# Side-chain changes in a minibinder against a DUF6933 protein

The starting design was a 77-residue minibinder that rested its first and third helices against a DUF6933 domain-containing protein from unclassified Candidatus Dependentiae.

Target: MALIQCTQKLLAKLDSFDVGLMEETTSILGDWHANLLCIERRNCILFTNDLTLYSIFLPKIVKAHFQKLAEVFTQALALNLEAEALGQHIEPIFAEYKNKLIFTKSNNRSVLGSMNDIAYIVKLRVFDHGGLDHCDCLKLNKTINCTPFKAIKYYYPIECLTKLLMIQGEKRYD

Starting binder: DNIKRVLRFLEYKFKKFLQKNYDFDFSPDSPEYKEVENKFKEYLEKLSKIDDKDKEELEKLVDEFEKELEELEARIQ

Predicted structure:
């Protein structure tokens, strides 16, 4: 089971949500946060993994995407994991998400603080590349995931993600 | 190692400061740019004198650099 903790602006775009956190996550990556961004008057979403700060930026999100956000998120996660040469981890992660991927209200201010820093980087990169229509989102996501954060002891999110997935992969054979 | 991770964080903060405060009048030749650049070089030298295993001193260095950037940004604004 995994939770995606959303800001109120994002929740208002969704047709359903659950409230409350369970005691302990059993998912490989743990939980996520999602924040709604407005860039060039368009809706965008930033997803950030709580344990690693690994992030996925999705531009130009419309009503149809919000209605299937779990599917949109998992497809974007698969593309980014493949781009990171971590594609072998997709199937076990998605087995967990098929059963229990729940959007709920955010209550973790620490991750949201890091997400504000990431959102600023995203906005600068979009501007530098001439706007949303000119951005390669896989390259942008690689860039933001190779940014050091104090909250993860100056590691890159991709370094933390890789370590987490390698540790979890070893446990699966035990 | 810890020093390499701290180094890339200091470099990141320096670049972010320049991007946030850049305009046509804030050029590499300006006194304000040179002040930030000299501060960054000062902290690189301090970093070179810290033991890689001394995590507390490394964290103190980072916190001091961030604080000095905040103070400098307040003077520029």
């Amino acid at each position: 089971m995994a939770l995606i903790q959303c800001t109120q602006k994002l929740l208002a775009k969704l047709d359903s949500f659950d409230v409350g956190l369970m005691e302990e996550t059993t998912s490989i990556l743990g939980d996520w946060h999602a924040n709604l961004l407005c860039i060039e008057r368009r809706n965008c979403i930033l997803f950030t993994n709580d344990l690693t700060l690994y992030s996925i930026f999705l531009p130009k999100i419309v009503k149809a995407h919000f209605q299937k956000l779990a599917e949109v998120f998992t497809q974007a996660l698969a593309l980014n994991l493949e781009a990171e040469a971590l594609g072998q981890h997709i199937e076990p992660i998605f087995a967990e998400y098929k059963n229990k991927l729940i959007f709920t209200k955010s209550n973790n201010r620490s991750v949201l603080g890091s997400m504000n820093d990431i959102a600023y980087i995203v906005k600068l990169r979009v501007f530098d590349h001439g706007g949303l229509d000119h951005c390669d989102c896989l390259k942008l996501n690689k860039t933001i995931n190779c940014t050091p954060f104090k909250a993860i002891k100056y590691y890159y999110p991709i370094e933390c993600l890789t370590k987490l997935l390698m540790i979890q992969g070893e446990k699966r054979y035990d | 190692d810890n020093i390499k991770r701290v180094l890339r964080f200091l470099e990141y903060k320096f670049k972010k400061f320049l991007q946030k405060n850049y305009d046509f009048d804030f050029s590499p030749d300006s006194p304000e740019y040179k002040e930030v650049e000299n501060k960054f070089k000062e902290y690189l030298e301090k970093l070179s004198k810290i033991d890689d295993k001394d995590k507390e001193e490394l964290e103190k260095l980072v916190d001091e650099f961030e604080k000095e950037l905040e103070e400098l940004e307040a003077r520029i604004q």

On binder helix 1, Arg5, Val6 and Arg8 gathered around the target's Tyr154 loop, Phe9 and Tyr12 lay by target Pro148, and Lys16 reached target Tyr120. Helix 3 offered Glu59, Asp63 and Glu66 to target lysines. Throughout, residues numbered above 100 are the target's and the rest are the binder's.

All structures were computer models, and all binding effects were predicted from them, not measured. Each variant was made from the best design so far, called the parent.

## 1. Glutamate 66 to aspartate

With this mutation, the interface was predicted to become far weaker. Glu66 had formed a salt bridge with target Lys150. Aspartate keeps the charge with less reach, but the variant could not be placed reliably, so the contacts left the drop unexplained.

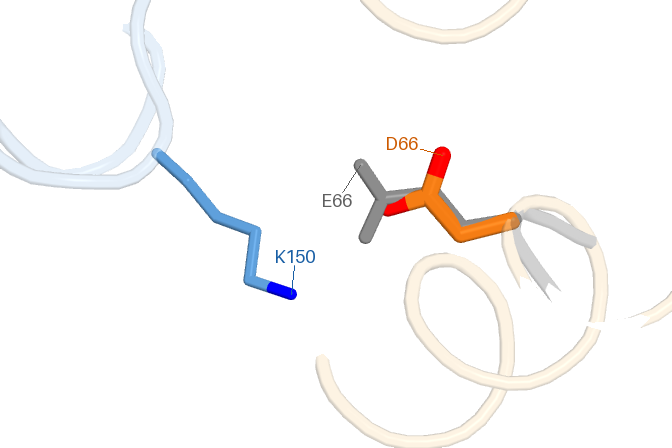
Glutamate 66 to aspartate near target Lys150, overlaid on the parent's pose, with the old side chain gray, the new one orange and the target blue. Throughout, dashed lines are the polar contacts of just the one model drawn; the text goes by what most predictions agree on, which may be fewer bonds.

## 2. Arginine 8 to isoleucine

Predicted binding fell far behind the parent's. Arg8 had hydrogen-bonded to the target's Tyr154 backbone, leaned on Tyr156 and paired with Glu159. Isoleucine can supply neither polar interaction, a plausible cause, although no dependable binding mode emerged.

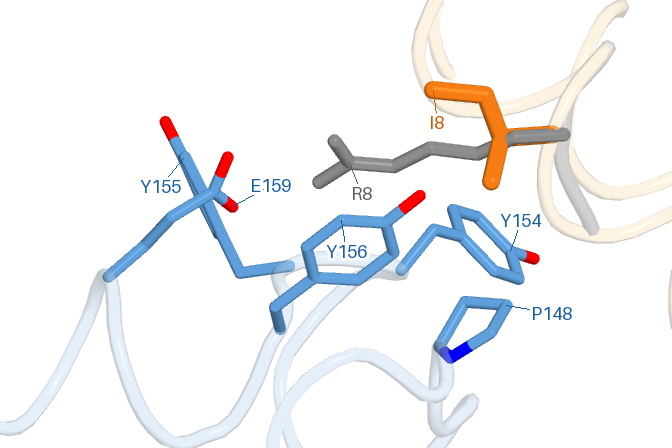
Arginine 8 to isoleucine, overlaid on the parent's pose near target Tyr154, Tyr156 and Glu159.

## 3. Lysine 16 to isoleucine and glutamine 19 to phenylalanine

With both mutations applied, binding was expected to strengthen, and this variant became the parent. Lys16 had met only target Tyr120, whereas Ile16 nestled against Asp117, Tyr120 and Ile121. Gln19 had grazed Leu124, whereas Phe19 covered Tyr120, Lys123 and Leu124.

Better burial of this largely nonpolar helix face probably helped, though neither mutation was isolated here. Binder Lys13 and Arg5 also gained salt bridges to Asp117 and Glu159, respectively, while hydrogen bonds to the target loop were rearranged.

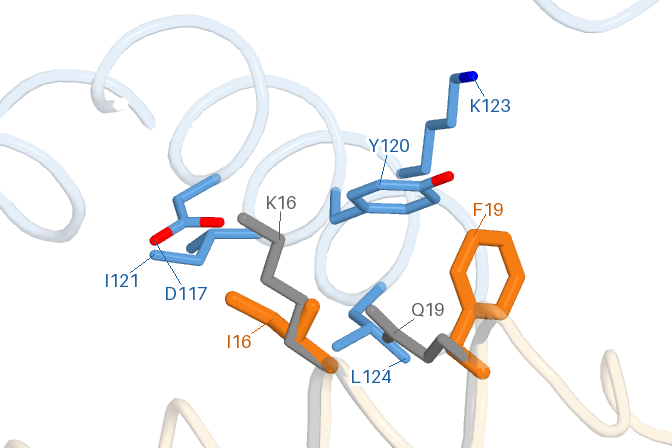
Lysine 16 to isoleucine and glutamine 19 to phenylalanine by target Tyr120, Ile121 and Leu124, with the old binder overlaid on the new pose.

## 4. Tyrosine 12 to phenylalanine and glutamate 59 to tryptophan

Under this pair, the modelled interface became much weaker. Tyr12 had contacted target Ile121, Thr147 and Pro148, but Phe12 kept only Thr147. Trp59 settled against Tyr154, which Glu59 had merely brushed, while binder Arg5, Arg8 and Phe9 each lost some hold on the loop. The bulky indole may have disturbed that region, but either mutation could have been responsible.

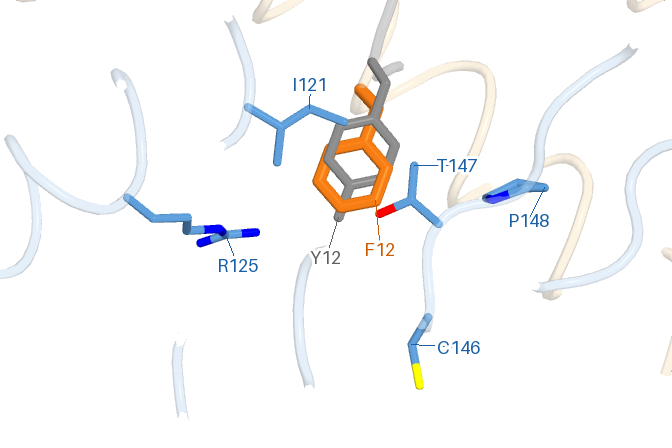
Tyrosine 12 to phenylalanine near target Ile121, Thr147 and Pro148.

## 5. Isoleucine 16 to glutamate and phenylalanine 24 to methionine

This variant trailed the parent in predicted binding. Glu16 only skimmed target Tyr120, giving up isoleucine's snug fit, and the Lys13 bridge to Asp117 disappeared. In a binder loop, Met24 failed to keep Phe24's contacts with Leu124 and Phe127. Lost nonpolar contact and an acid placed near Asp117 were both plausible costs.

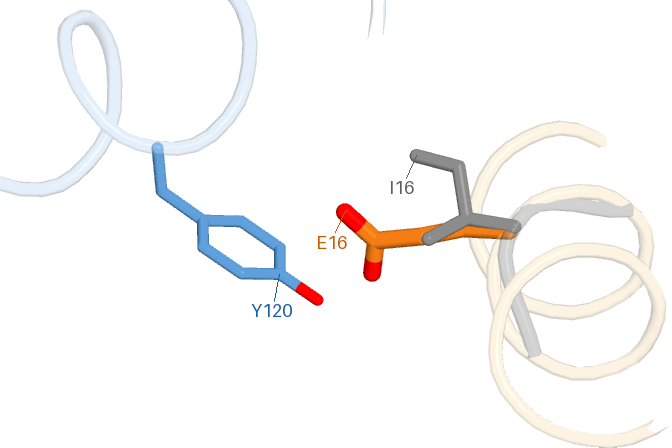
Isoleucine 16 to glutamate by target Tyr120, with the old binder overlaid on the new pose.

## 6. Tyrosine 22 to arginine

Once this mutation was applied, the hold on the target was predicted to tighten, and Arg22 was carried forward. Tyr22, on helix 1, had no consistent partner, and Arg22 only brushed target Phe127. Binder Phe19 gained contact with Phe127 while Phe24 left Leu124, so the benefit may have been indirect.

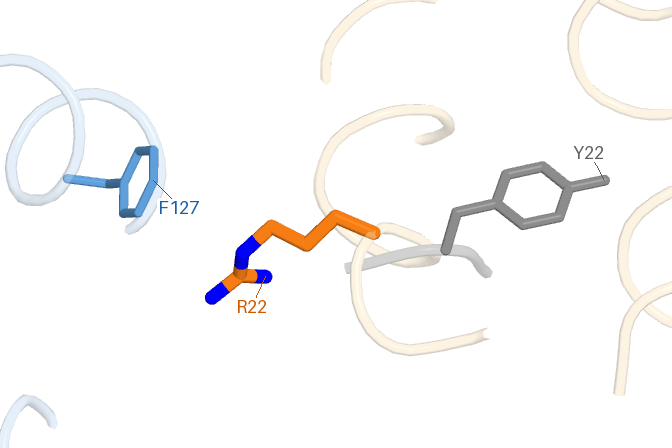
Tyrosine 22 to arginine near target Phe127.

## 7. Tyrosine 12 to valine and glutamate 59 to aspartate

The computed interface grew stronger under these mutations, and both joined the parent. Val12 retained the contacts with target Ile121 and Thr147, so a ring was apparently unnecessary there. Asp59 hydrogen-bonded to Tyr154, which Glu59 had hardly reached, although Arg5 lost a bond to that residue's backbone. The shorter acid may have fitted better, but the credit could not be divided.

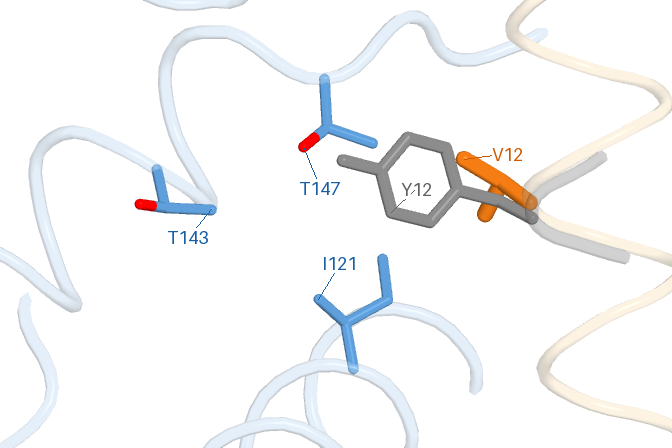
Tyrosine 12 to valine near target Ile121, Thr143 and Thr147.

## 8. Isoleucine 16 to lysine and glutamate 66 to isoleucine

Predicted binding fell short of the parent's. Lys16 formed a salt bridge with target Asp117 and still met Tyr120, but lost Ile121. Ile66 gave up the Lys150 salt bridge and found no lasting partner. Either loss could have mattered, though the drop was milder than with Asp66, suggesting that this bridge alone did not explain variant 1.

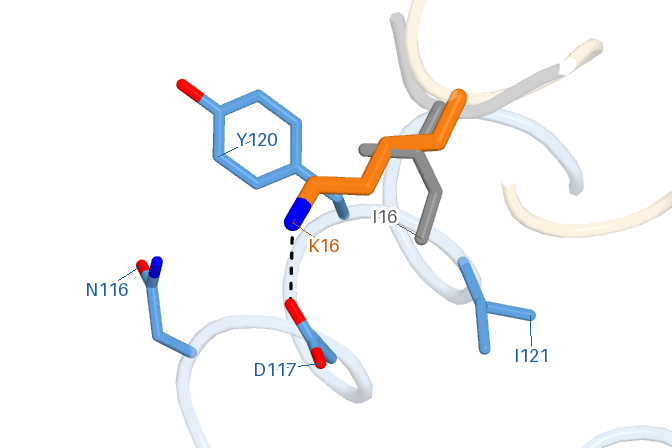
Isoleucine 16 to lysine near target Asp117, Tyr120 and Ile121.

## 9. Arginine 8 to lysine

With lysine here, binding was expected to stay about the same, and the parent kept Arg8. Arginine had hydrogen-bonded to target Tyr156 and the Cys146 backbone while lying against Pro148. Lys8 retained only the Pro148 contact, suggesting that a long, positive side chain mattered more than those particular bonds.

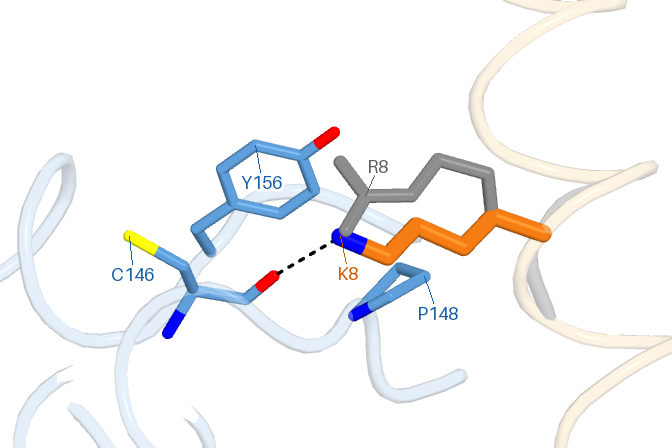
Arginine 8 to lysine near target Cys146, Pro148 and Tyr156.

## 10. Phenylalanine 9 to serine and lysine 13 to tyrosine

These mutations left the predicted interface far weaker. Phe9 had spanned target Pro148, Phe149, Lys150 and Tyr154, whereas the small serine reached only Tyr154. Tyr13 traded the Asp117 salt bridge for glancing contacts, and binder Glu66 lost its bridge to Lys150. Removing the ring and the charge pairs probably both hurt.

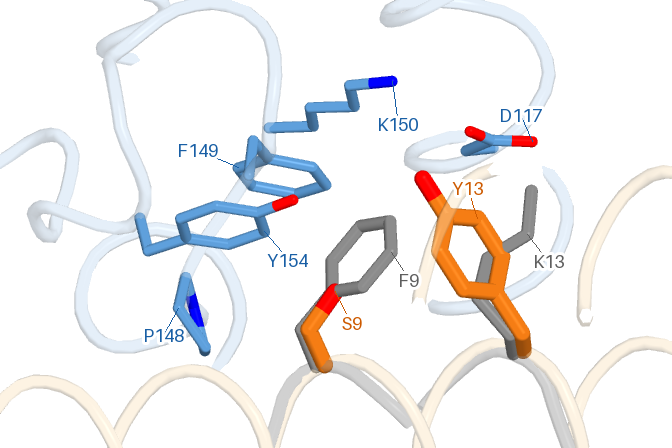
Phenylalanine 9 to serine and lysine 13 to tyrosine near target Asp117, Phe149, Lys150 and Tyr154.

## 11. Arginine 8 to lysine and isoleucine 16 to tryptophan

Modelled binding lagged far behind the parent's. Lys8 kept most of arginine's contacts, but Trp16 met only target Tyr120, from which binder Phe19 and Lys20 separated. Since Lys8 alone had been tolerated, tryptophan was the likely culprit, perhaps too large to let the helices sit closely.

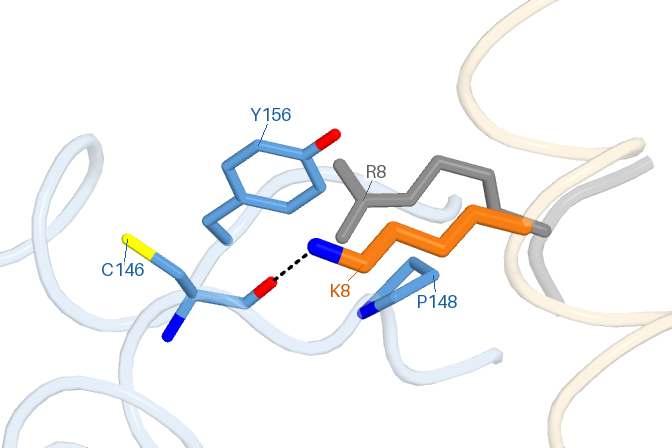
Arginine 8 to lysine beside target Cys146, Pro148 and Tyr156.

## 12. Isoleucine 16 to lysine

Applied alone, this mutation was predicted to weaken binding. Lys16 again lost target Ile121 and paired with Asp117, while binder Lys13 lost its own bridge to that acid. The design seemed to swap one salt bridge for another at the price of nonpolar contact.

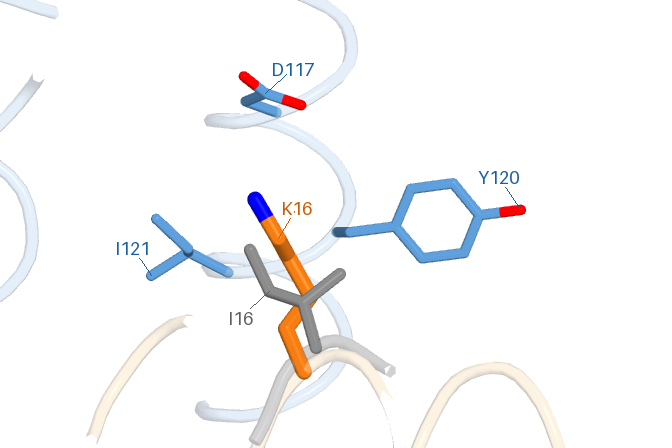
Isoleucine 16 to lysine beside target Asp117, Tyr120 and Ile121.

## 13. Arginine 5 to isoleucine and arginine 22 to leucine

Under this pair, the computed interface weakened sharply. Ile5 touched target Pro148 and Tyr154 but lacked arginine's Tyr155 contact and Glu159 salt bridge, and binder Val6 left Tyr154. Leu22 made no lasting contact, and binder Phe24 replaced Phe19 against Phe127. The lost charge pair was a reasonable suspect, though not an isolated one.

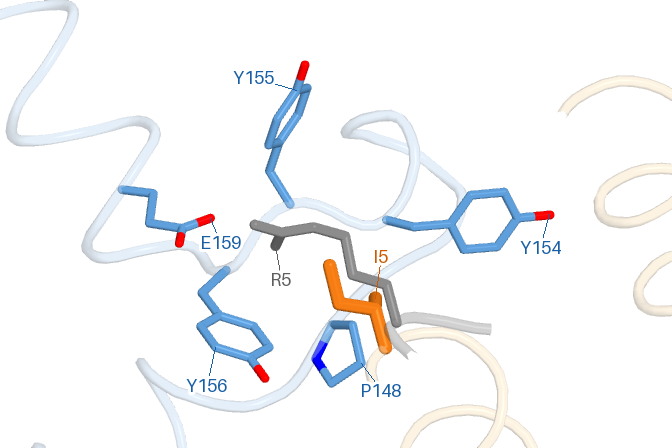
Arginine 5 to isoleucine near target Tyr154, Tyr155 and Glu159.

## 14. Phenylalanine 19 to isoleucine

This variant's predicted binding came in below the parent's. Phe19 had stretched across target Tyr120, Lys123, Leu124 and Phe127, while Ile19 reached only Leu124. Being nonpolar was apparently not enough without the ring's breadth.

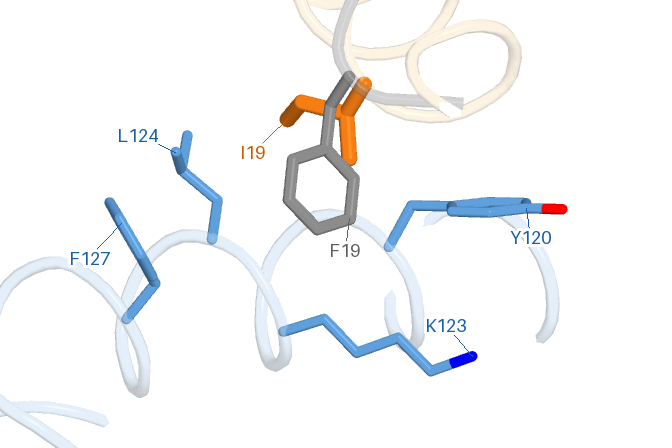
Phenylalanine 19 to isoleucine near target Tyr120, Lys123, Leu124 and Phe127.

## 15. Arginine 5 to isoleucine and arginine 8 to tyrosine

With both arginines replaced, the grip on the target was expected to loosen greatly. Ile5 again lacked the Glu159 bridge, and binder Val6 again left Tyr154. Tyr8 kept Pro148 but lost the hydrogen bonds to Cys146 and Tyr156. This fitted a preference for flexible, positive side chains here, without showing which mutation cost more.

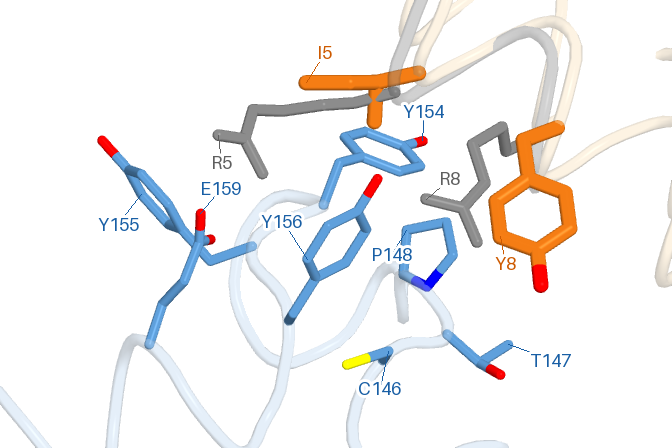
Arginine 5 to isoleucine and arginine 8 to tyrosine near target Pro148, Tyr154, Tyr156 and Glu159.

## 16. Lysine 13 to glutamate and aspartate 63 to arginine

The predicted interface became weaker under these charge reversals. Lys13 had paired with target Asp117, and Asp63 with target Lys150. Neither replacement held a contact, probably because each now faced a like charge. Binder Ile16 also slipped from Asp117, and Phe19 from Tyr120.

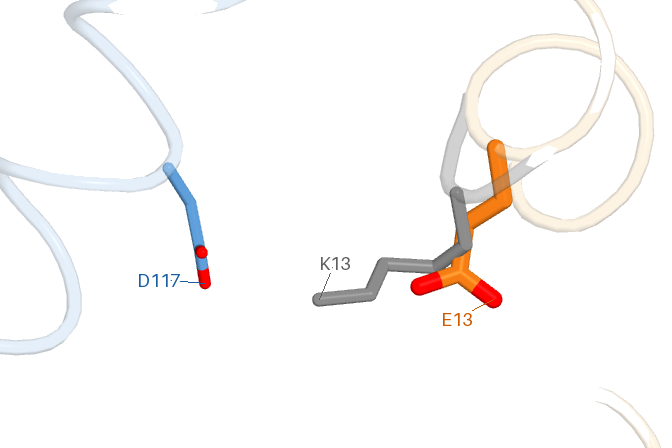
Lysine 13 to glutamate near target Asp117.

## 17. Arginine 5 to lysine

Predicted binding resembled the parent's, so Arg5 stayed. Lys5 preserved the contacts with target Tyr154 and Tyr155 and the Glu159 salt bridge, suggesting that either long, positive side chain could do this job.

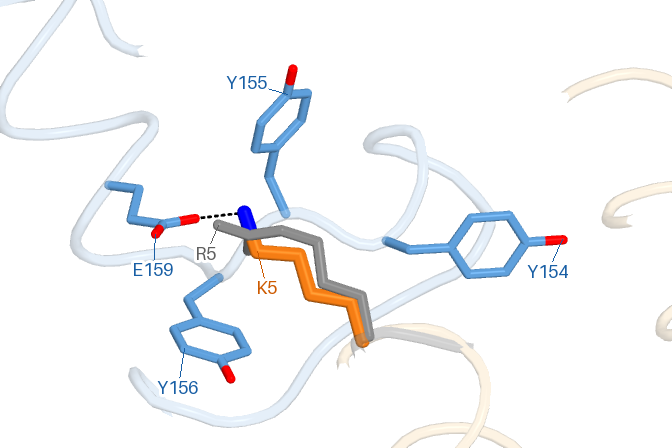
Arginine 5 to lysine near target Tyr154, Tyr155 and Glu159.

## The resulting design and what the target favored

Variant 7 was the best overall, with a confidently modelled interface and far better predicted binding than the start. Its changed residues were Val12, Ile16, Phe19, Arg22 and Asp59.

Final binder: DNIKRVLRFLEVKFKIFLFKNRDFDFSPDSPEYKEVENKFKEYLEKLSKIDDKDKEELDKLVDEFEKELEELEARIQ

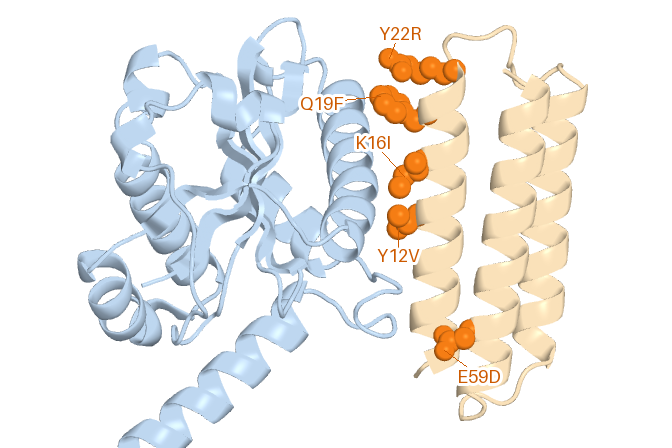
The final complex, with the target pale blue, the binder pale orange and the side chains changed from the start as orange spheres.

Against the target's Tyr120 helix, the predictions favored a medium-sized nonpolar residue at binder position 16 and a broad aromatic ring at 19. Valine sufficed at 12, and arginine beat tyrosine at 22 despite little direct contact. Along the target loop, they favored designs with phenylalanine at 9 and long, positive side chains at 5 and 8, each of which accepted lysine individually. The preferred design also matched Lys13 to target Asp117, Asp59 to target Tyr154, and Asp63 and Glu66 to target Lys150.

The predictions argued against isoleucine at 8 or 19, lysine or probably tryptophan at 16, and, less securely, aspartate at 66. On evidence from paired mutations only, they also discouraged removing the charge at 5, shrinking 9, putting an acid at 16 or bulk at 59, and reversing the charges at 13 and 63.